Mutations in a minibinder designed against RecR

The target was recombination protein RecR, with the sequence: MNSIDKLTEIFAKFPGIGPRQAKRFVYYILSRNGNFVSDLIRAVESLKKEITQCAECLRFFPKNGSSHSLCSICSNTERDTSMLMVVPRDIDLEAVERSGSYKGLYFVLGGSLPILEKEPEKKIRLHELEKIIKKHEKNLKEVILAMNANSEGENTADFIRDKYKGSTYVISELGRGLSTGAELEYADPETLKSAFLHRTK

The starting design, an 82-residue minibinder, had the sequence: SVVEEARRLARKLASSGDYKKFLFVFRRSKDERAREYFPEIGRYSPELSEEEVAKKVRRFLRRHPNVIAFIEAGGKIIFIKP

Predicted structure:
Amino acid sequence: MNSIDKLTEIFAKFPGIGPRQAKRFVYYILSRNGNFVSDLIRAVESLKKEITQCAECLRFFPKNGSSHSLCSICSNTERDTSMLMVVPRDIDLEAVERSGSYKGLYFVLGGSLPILEKEPEKKIRLHELEKIIKKHEKNLKEVILAMNANSEGENTADFIRDKYKGSTYVISELGRGLSTGAELEYADPETLKSAFLHRTK
Amino acid sequence: SVVEEARRLARKLASSGDYKKFLFVFRRSKDERAREYFPEIGRYSPELSEEEVAKKVRRFLRRHPNVIAFIEAGGKIIFIKP
Repeated sequence: MNSIDKLTEIFAKFPGIGPRQAKRFVYYILSRNGNFVSDLIRAVESLKKEITQCAECLRFFPKNGSSHSLCSICSNTERDTSMLMVVPRDIDLEAVERSGSYKGLYFVLGGSLPILEKEPEKKIRLHELEKIIKKHEKNLKEVILAMNANSEGENTADFIRDKYKGSTYVISELGRGLSTGAELEYADPETLKSAFLHRTK
Repeated sequence: SVVEEARRLARKLASSGDYKKFLFVFRRSKDERAREYFPEIGRYSPELSEEEVAKKVRRFLRRHPNVIAFIEAGGKIIFIKP
């Protein structure tokens, strides 16, 4: 396997990227002059050095030279610890946070569950979800399932709802502002605000 | 039709891999006047039998009555009922 094939295979692992587009990236890299390649390598290495994962919500955040294990949301004492919003990816968290309408805590699942998934613990962060729920369970009044409006999102929400049924807190899902098939990432702030305000039990 | 679209996609995917069977999941719009089907294509593990696939999918269908699911295999269509 030559370097073109190997790097194509790596890029093809990116979400939404097929083999043909992955190979176009590889040839683009080959055709660059100057410092493009060295800048790319340095940026990727800096990313791994500078970004860490929050011990509670599992979002990636910049550590800014500190030893803090918690992100700026989880460490913020003004956040409403009675609400926990469960999102699939960091980018979904960012979209909701930008809307300005939600003041509670988040948890990043790290994925979603296809209907035929055999090993859910390999696709989503179930152990870590249980830990953050247990940490806040005395104050927790609501867990909001902010899954994408598609079959995997619905299946993921079903799974979490079943796992935590009979709990002391309410389990809700984001409301009608999201169109069928929509991803949180692409919703505008007003749509996300409406979806939060009209969330359903 | 969703069946014709599924056959078209199945032929394309089969030419690029080892999979010979595909699960298609379609969602109808909740608006009674708008019938939208968004194909969500699942490949399944070679270890899973059609019966095991149907069992998992029926569980999902019972909770989501706006969903239609079928298996496409070599042009054959097998609808899954709740």

All structures were computed models of the complex, and all binding outcomes were predicted from them rather than measured.

The first candidate carried G42E in the binder's second strand, where glycine had made no steady contact with the target. Adding this mutation was predicted to make binding tighter. The glutamate lay against target P114, I115 and L116 and hydrogen-bonded to the backbone of I115 and L116. A carboxylate can accept hydrogen bonds from exposed backbone amides, so it probably anchored this target loop. The candidate became the running best.

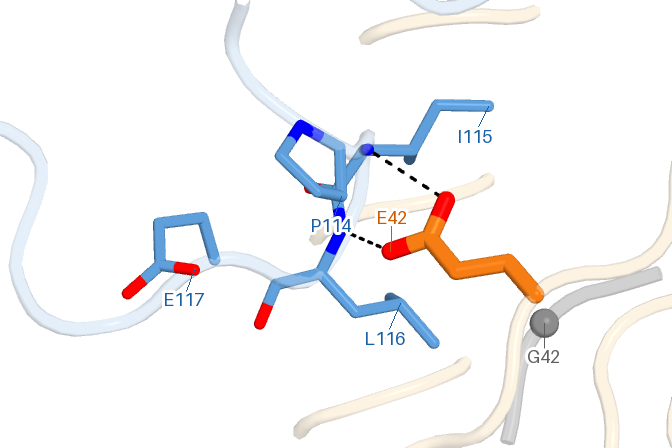
G42E beside target P114, I115, L116 and E117, with the old residue in gray, the new side chain in orange and the target's residues in blue. Only one of the repeated predictions is pictured each time, with dashes for its possible hydrogen bonds; the discussion ignores those that don't recur across predictions.

The second candidate combined F22L in the first strand, F38L in the second strand and K56R in the second helix. Binder F22 had no steady partner on the target, F38 had rested on target T180, and K56 on target L116. The variant was predicted to be a far worse binder than the running best and was dropped. R56 gained hydrogen bonds to the backbone of target L116 and E117, but L38 no longer reached the target, and binder K30 lost a hydrogen bond to the backbone of target L178. Shrinking the phenylalanines may have cost packing both at the interface and within the binder.

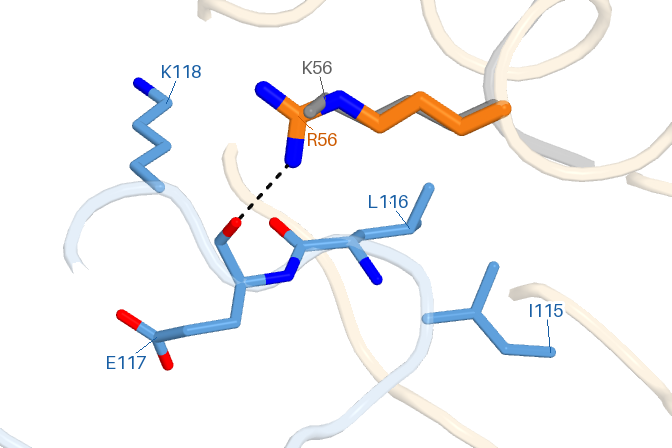
K56R in the second candidate, with target I115, L116, E117 and K118.

The third candidate joined K56R, at the position touching target L116, to R11E in the first helix and K76R in the fourth strand, both without steady target contacts. Its predicted affinity came out behind that of the running best, which was retained. R56 again bonded to the target loop's backbone, while contacts were lost between binder L23 and target I115, binder K30 and target L178, and binder F38 and target T180. These losses suggested a subtle change of fit that could not be assigned to any one mutation.

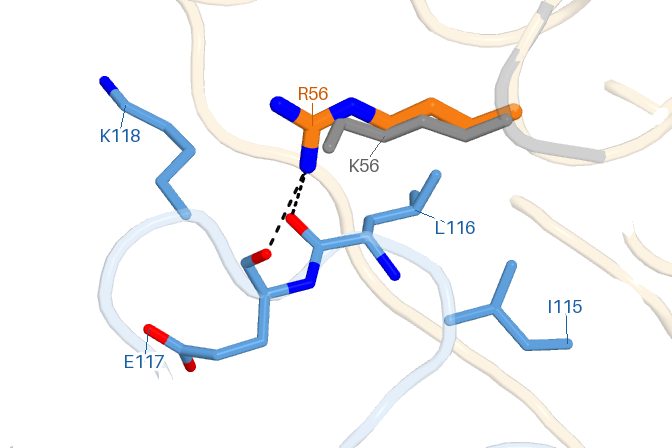
K56R in the third candidate, with target I115, L116, E117 and K118.

Next came E40L in the second strand. The glutamate had lain against target N150 and S151, hydrogen-bonding to both the backbone and the side chain of the serine. This mutation was expected to weaken binding and was not kept. Leucine touched target I115 and S151, but its side chain could form no hydrogen bonds, the likely reason for the decline. Binder E42 also came near the like charge of target E152, and binder R27 lost its contact with target N150.

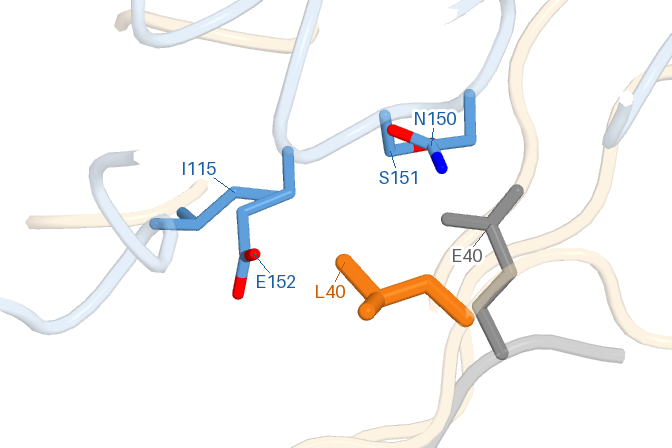
E40L with target I115, N150, S151 and E152.

E40F replaced the same glutamate, the partner of target N150 and S151, with an aromatic residue. In the models, this variant was a far worse binder than the running best, and E40 stayed. The ring met target S151 and E152 without replacing the hydrogen bonds, while binder R27 lost target N150 and binder K30 lost its bonds to target L178 and T180. Taken with the leucine result, this suggested that hydrophobic bulk was a poor substitute for a hydrogen-bond acceptor here.

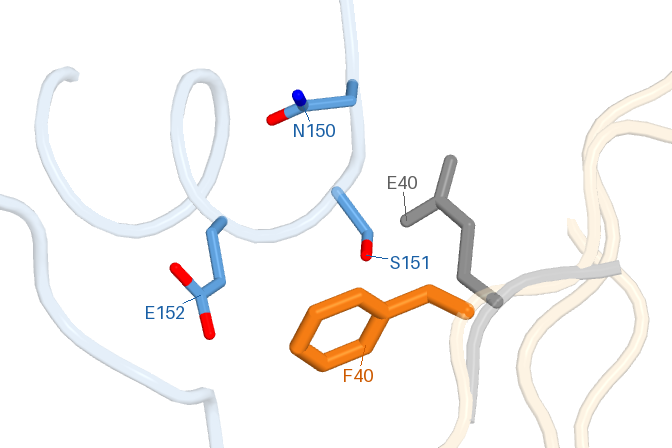
E40F with target N150, S151 and E152.

The sixth candidate carried K56R alone, changing the lysine that lay against target L116. Its computed affinity came out about even with that of the running best, and it was not adopted. Arginine kept that contact and bonded to the backbone of target L116 and E117, while binder K30 lost its bond to target L178. The added bonds evidently brought little net benefit. The earlier declines involving K56R therefore probably arose from the accompanying mutations or their combination with it.

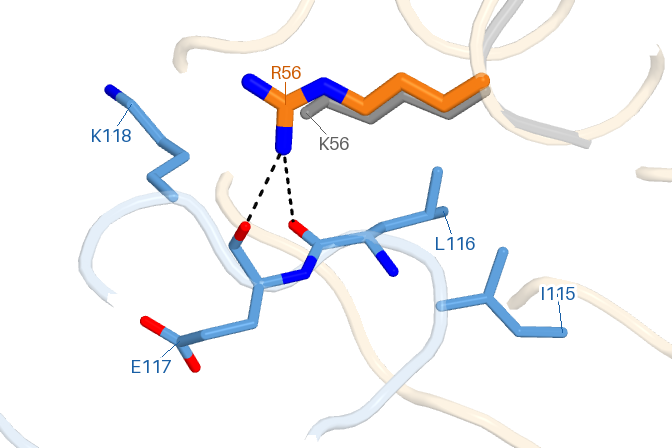
K56R alone, with target I115, L116, E117 and K118.

The seventh candidate brought together L9E in the first helix, Y19N in a loop and F24I in the first strand. None of the original residues had steadily touched the target. Adding these mutations was predicted to tighten binding, and all three joined G42E in the running best. The new residues made no steady target contacts either, and the bond from binder K30 to target L178 disappeared, so the contacts did not explain the gain. An effect on the binder's own fold was possible.

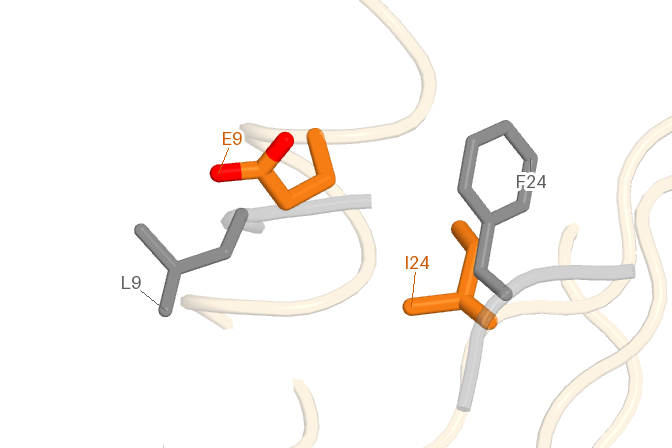
L9E and F24I, with the old binder laid onto the new pose and no target residue close enough to be drawn.

The eighth candidate combined E40L with K56M and R63Y in the second helix. Binder E40 had bonded to target S151, K56 had touched target L116, and R63 had formed salt bridges with target D158 and D162. The variant was modelled as a far worse binder than the running best and was set aside. L40 only grazed target S151, M56 lay against target L116 and K118, and Y63 touched target D158 and hydrogen-bonded to D162. Binder E42 lost target P114 and approached the negative charge of target E152. Losing the salt bridges plausibly compounded the cost already seen with E40L.

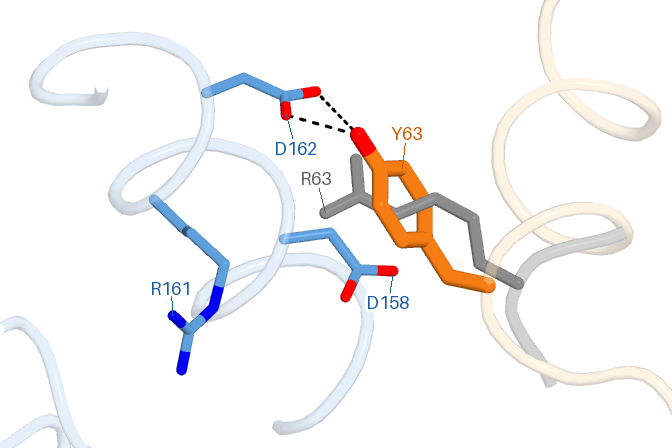
R63Y with target D158, R161 and D162.

The ninth candidate carried L23M in the first strand, E40I in the second and H64N in the loop after the second helix. Binder L23 had contacted target I115 and L116, E40 had engaged target N150 and S151, and H64 had touched target E154 and hydrogen-bonded to D158. Predicted affinity fell far behind that of the running best, which stood. The binder could not be placed reliably on the target, so no new contacts could be read. Disturbing several parts of the interface at once may have left too little to define its position.

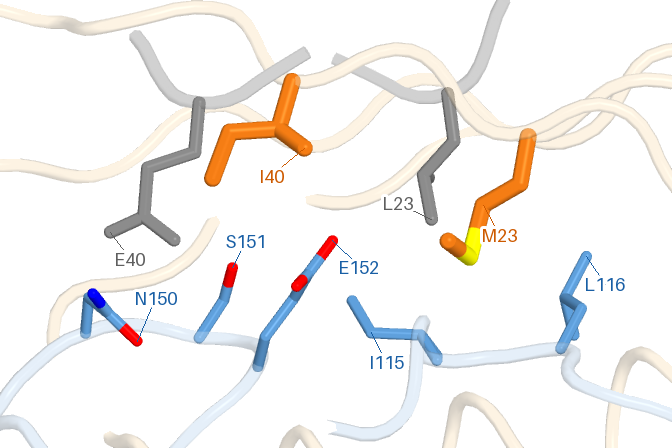
E40I and L23M with target I115, L116, N150, S151 and E152.

R27N, in the first strand, was then tried with E42S and H64R. Binder R27 had touched target N150 and formed a salt bridge with E154, E42 had held the target loop from P114 to L116, and H64 had met target E154 and D158. Together these mutations were expected to make binding far weaker, and none was kept. R64 formed salt bridges with target E154 and D158, but neither N27 nor S42 made steady contact. The shorter side chains probably could not reach their predecessors' partners, and the new charge pairing did not appear to compensate.

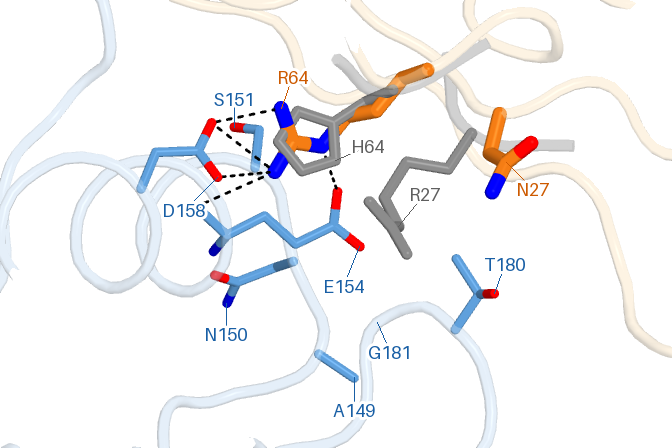
H64R and R27N with target residues including N150, S151, E154, D158 and T180.

The eleventh candidate, L23N, changed only the first-strand leucine that sat against target I115 and L116. It was predicted to be a far worse binder than the running best and was discarded. Asparagine made no steady target contact, the binder shifted, and its R27 lost both the contact with target N150 and the salt bridge with E154. A polar amide is a poor partner for aliphatic side chains, and the shift suggested that this hydrophobic contact helped align the rest of the interface.

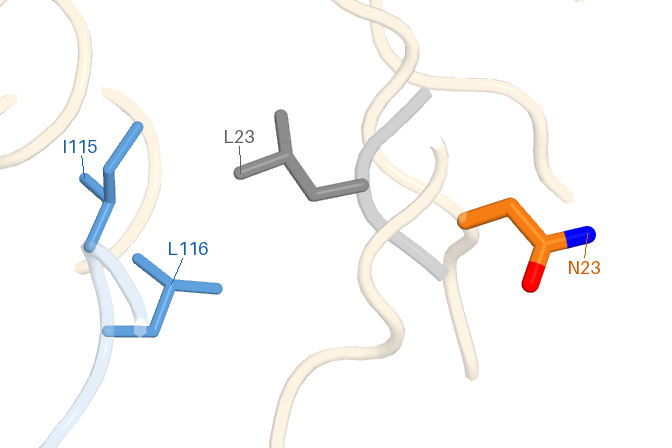
L23N with target I115 and L116.

R63M replaced the second-helix arginine that paired with target D158 and D162 while lying near the positive charge of target R161. Set against the running best, its computed affinity came out behind, so arginine remained. Methionine still touched target D158, and binder R27 gained contact with target T180, but the salt bridges were gone. Attraction to the aspartates apparently mattered more than any repulsion from the target's arginine.

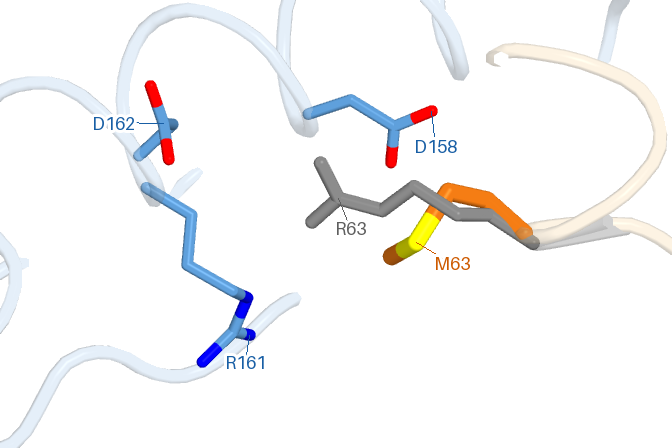
R63M with target D158, R161 and D162.

The thirteenth candidate combined V25G in the first strand, L48M in a loop and F60M in the second helix. Binder V25 had brushed target I115 and S151, L48 had touched target K118, and F60 had nestled among target I115, S151, E154 and N155. Adding these mutations was predicted to weaken binding greatly, and they were dropped. No dependable model of the complex emerged. Glycine may have destabilized the strand, and methionine may have filled the ring's space poorly, but these effects could not be separated.

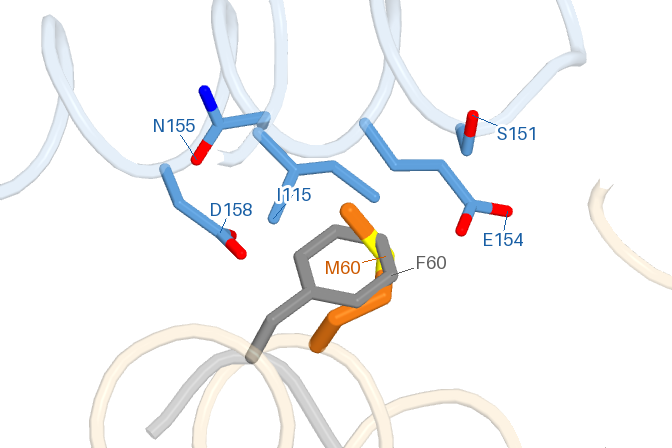
F60M with target I115, S151, E154, N155 and D158.

The fourteenth candidate carried R11E in the first helix with A54I and K56R in the second. Of the original residues, only K56 had steadily touched the target, at L116. The variant was predicted to be a better binder than the running best and replaced it. R56 kept that contact and bonded to the backbone of target E117, whereas E11 and I54 made no steady target contacts. Binder R27 gained a hydrogen bond to target S151 and contact with T180, and binder S45 met target K118. The binder may have settled more snugly, although A54I could not take sole credit, since it was never tried alone and the background had changed since the other two were tested.

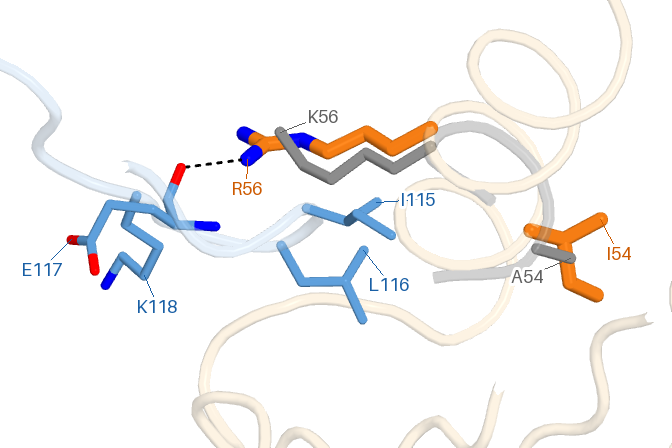
K56R and A54I with target I115, L116, E117 and K118.

K30P altered a binder loop lysine that by then had no steady target contact. The variant's predicted affinity came out roughly level with that of the running best, which was kept. Proline rested on target T180, but this apparently peripheral contact seemed to add little.

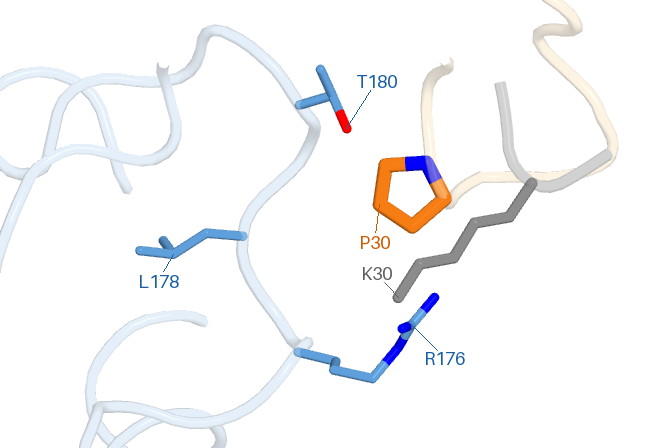
K30P with target R176, L178 and T180.

V25L enlarged the first-strand valine that lightly touched target I115 and S151. This mutation was expected to leave binding about the same and was not carried forward. Leucine only skimmed the same residues, suggesting that its extra carbon added no useful packing.

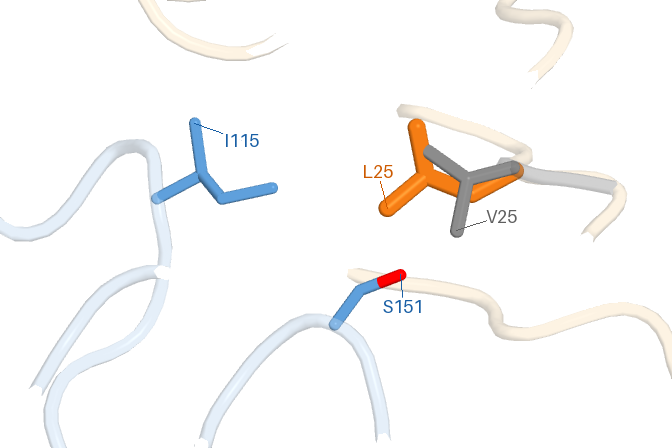
V25L with target I115 and S151.

The best design overall was the fourteenth candidate, carrying L9E, R11E, Y19N, F24I, G42E, A54I and K56R. It was predicted to bind far better than the starting design, and its interface was modelled with confidence.

Its sequence was: SVVEEARREAEKLASSGDNKKFLIVFRRSKDERAREYFPEIERYSPELSEEEVIKRVRRFLRRHPNVIAFIEAGGKIIFIKP

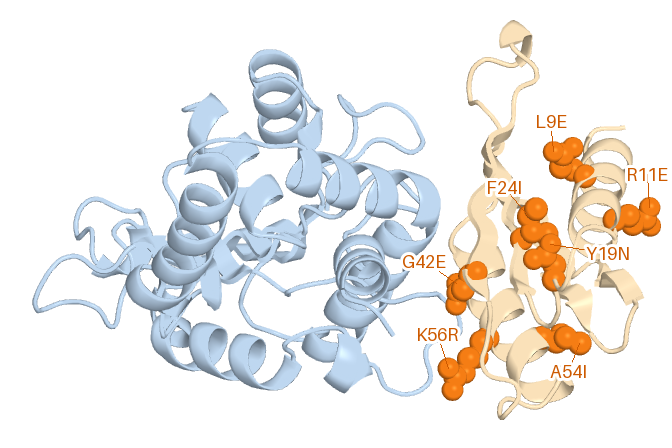
The final complex, with the target in pale blue, the binder in pale orange and the side chains that differ from the start as orange spheres.

Overall, the predictions favored a binder that held the target loop around I115 and L116 by both its side chains and its backbone. Binder L23 supplied hydrophobic contact, with Y44, L48, V53 and V57 also surrounding target L116, while glutamate at binder position 42 reached the backbone. Binder F60 spanned from target I115 to the neighboring helix, although its contribution was never isolated. On that largely acidic helix, the predictions favored polar partners: glutamate at binder position 40 to bond with target S151, and arginine at position 63 to pair with target D158 and D162. Binder R27 and H64 completed this network around target E154, but were only changed alongside other residues.

The models tolerated lysine or arginine at binder position 56, valine or leucine at 25, and lysine or proline at 30, and some combinations of mutations outside the interface helped. They disfavored hydrophobic residues at 40, a small polar residue at 23 and loss of the positive charge at 63, as well as combinations that shortened R27 and E42 or removed the ring of F38 or F60.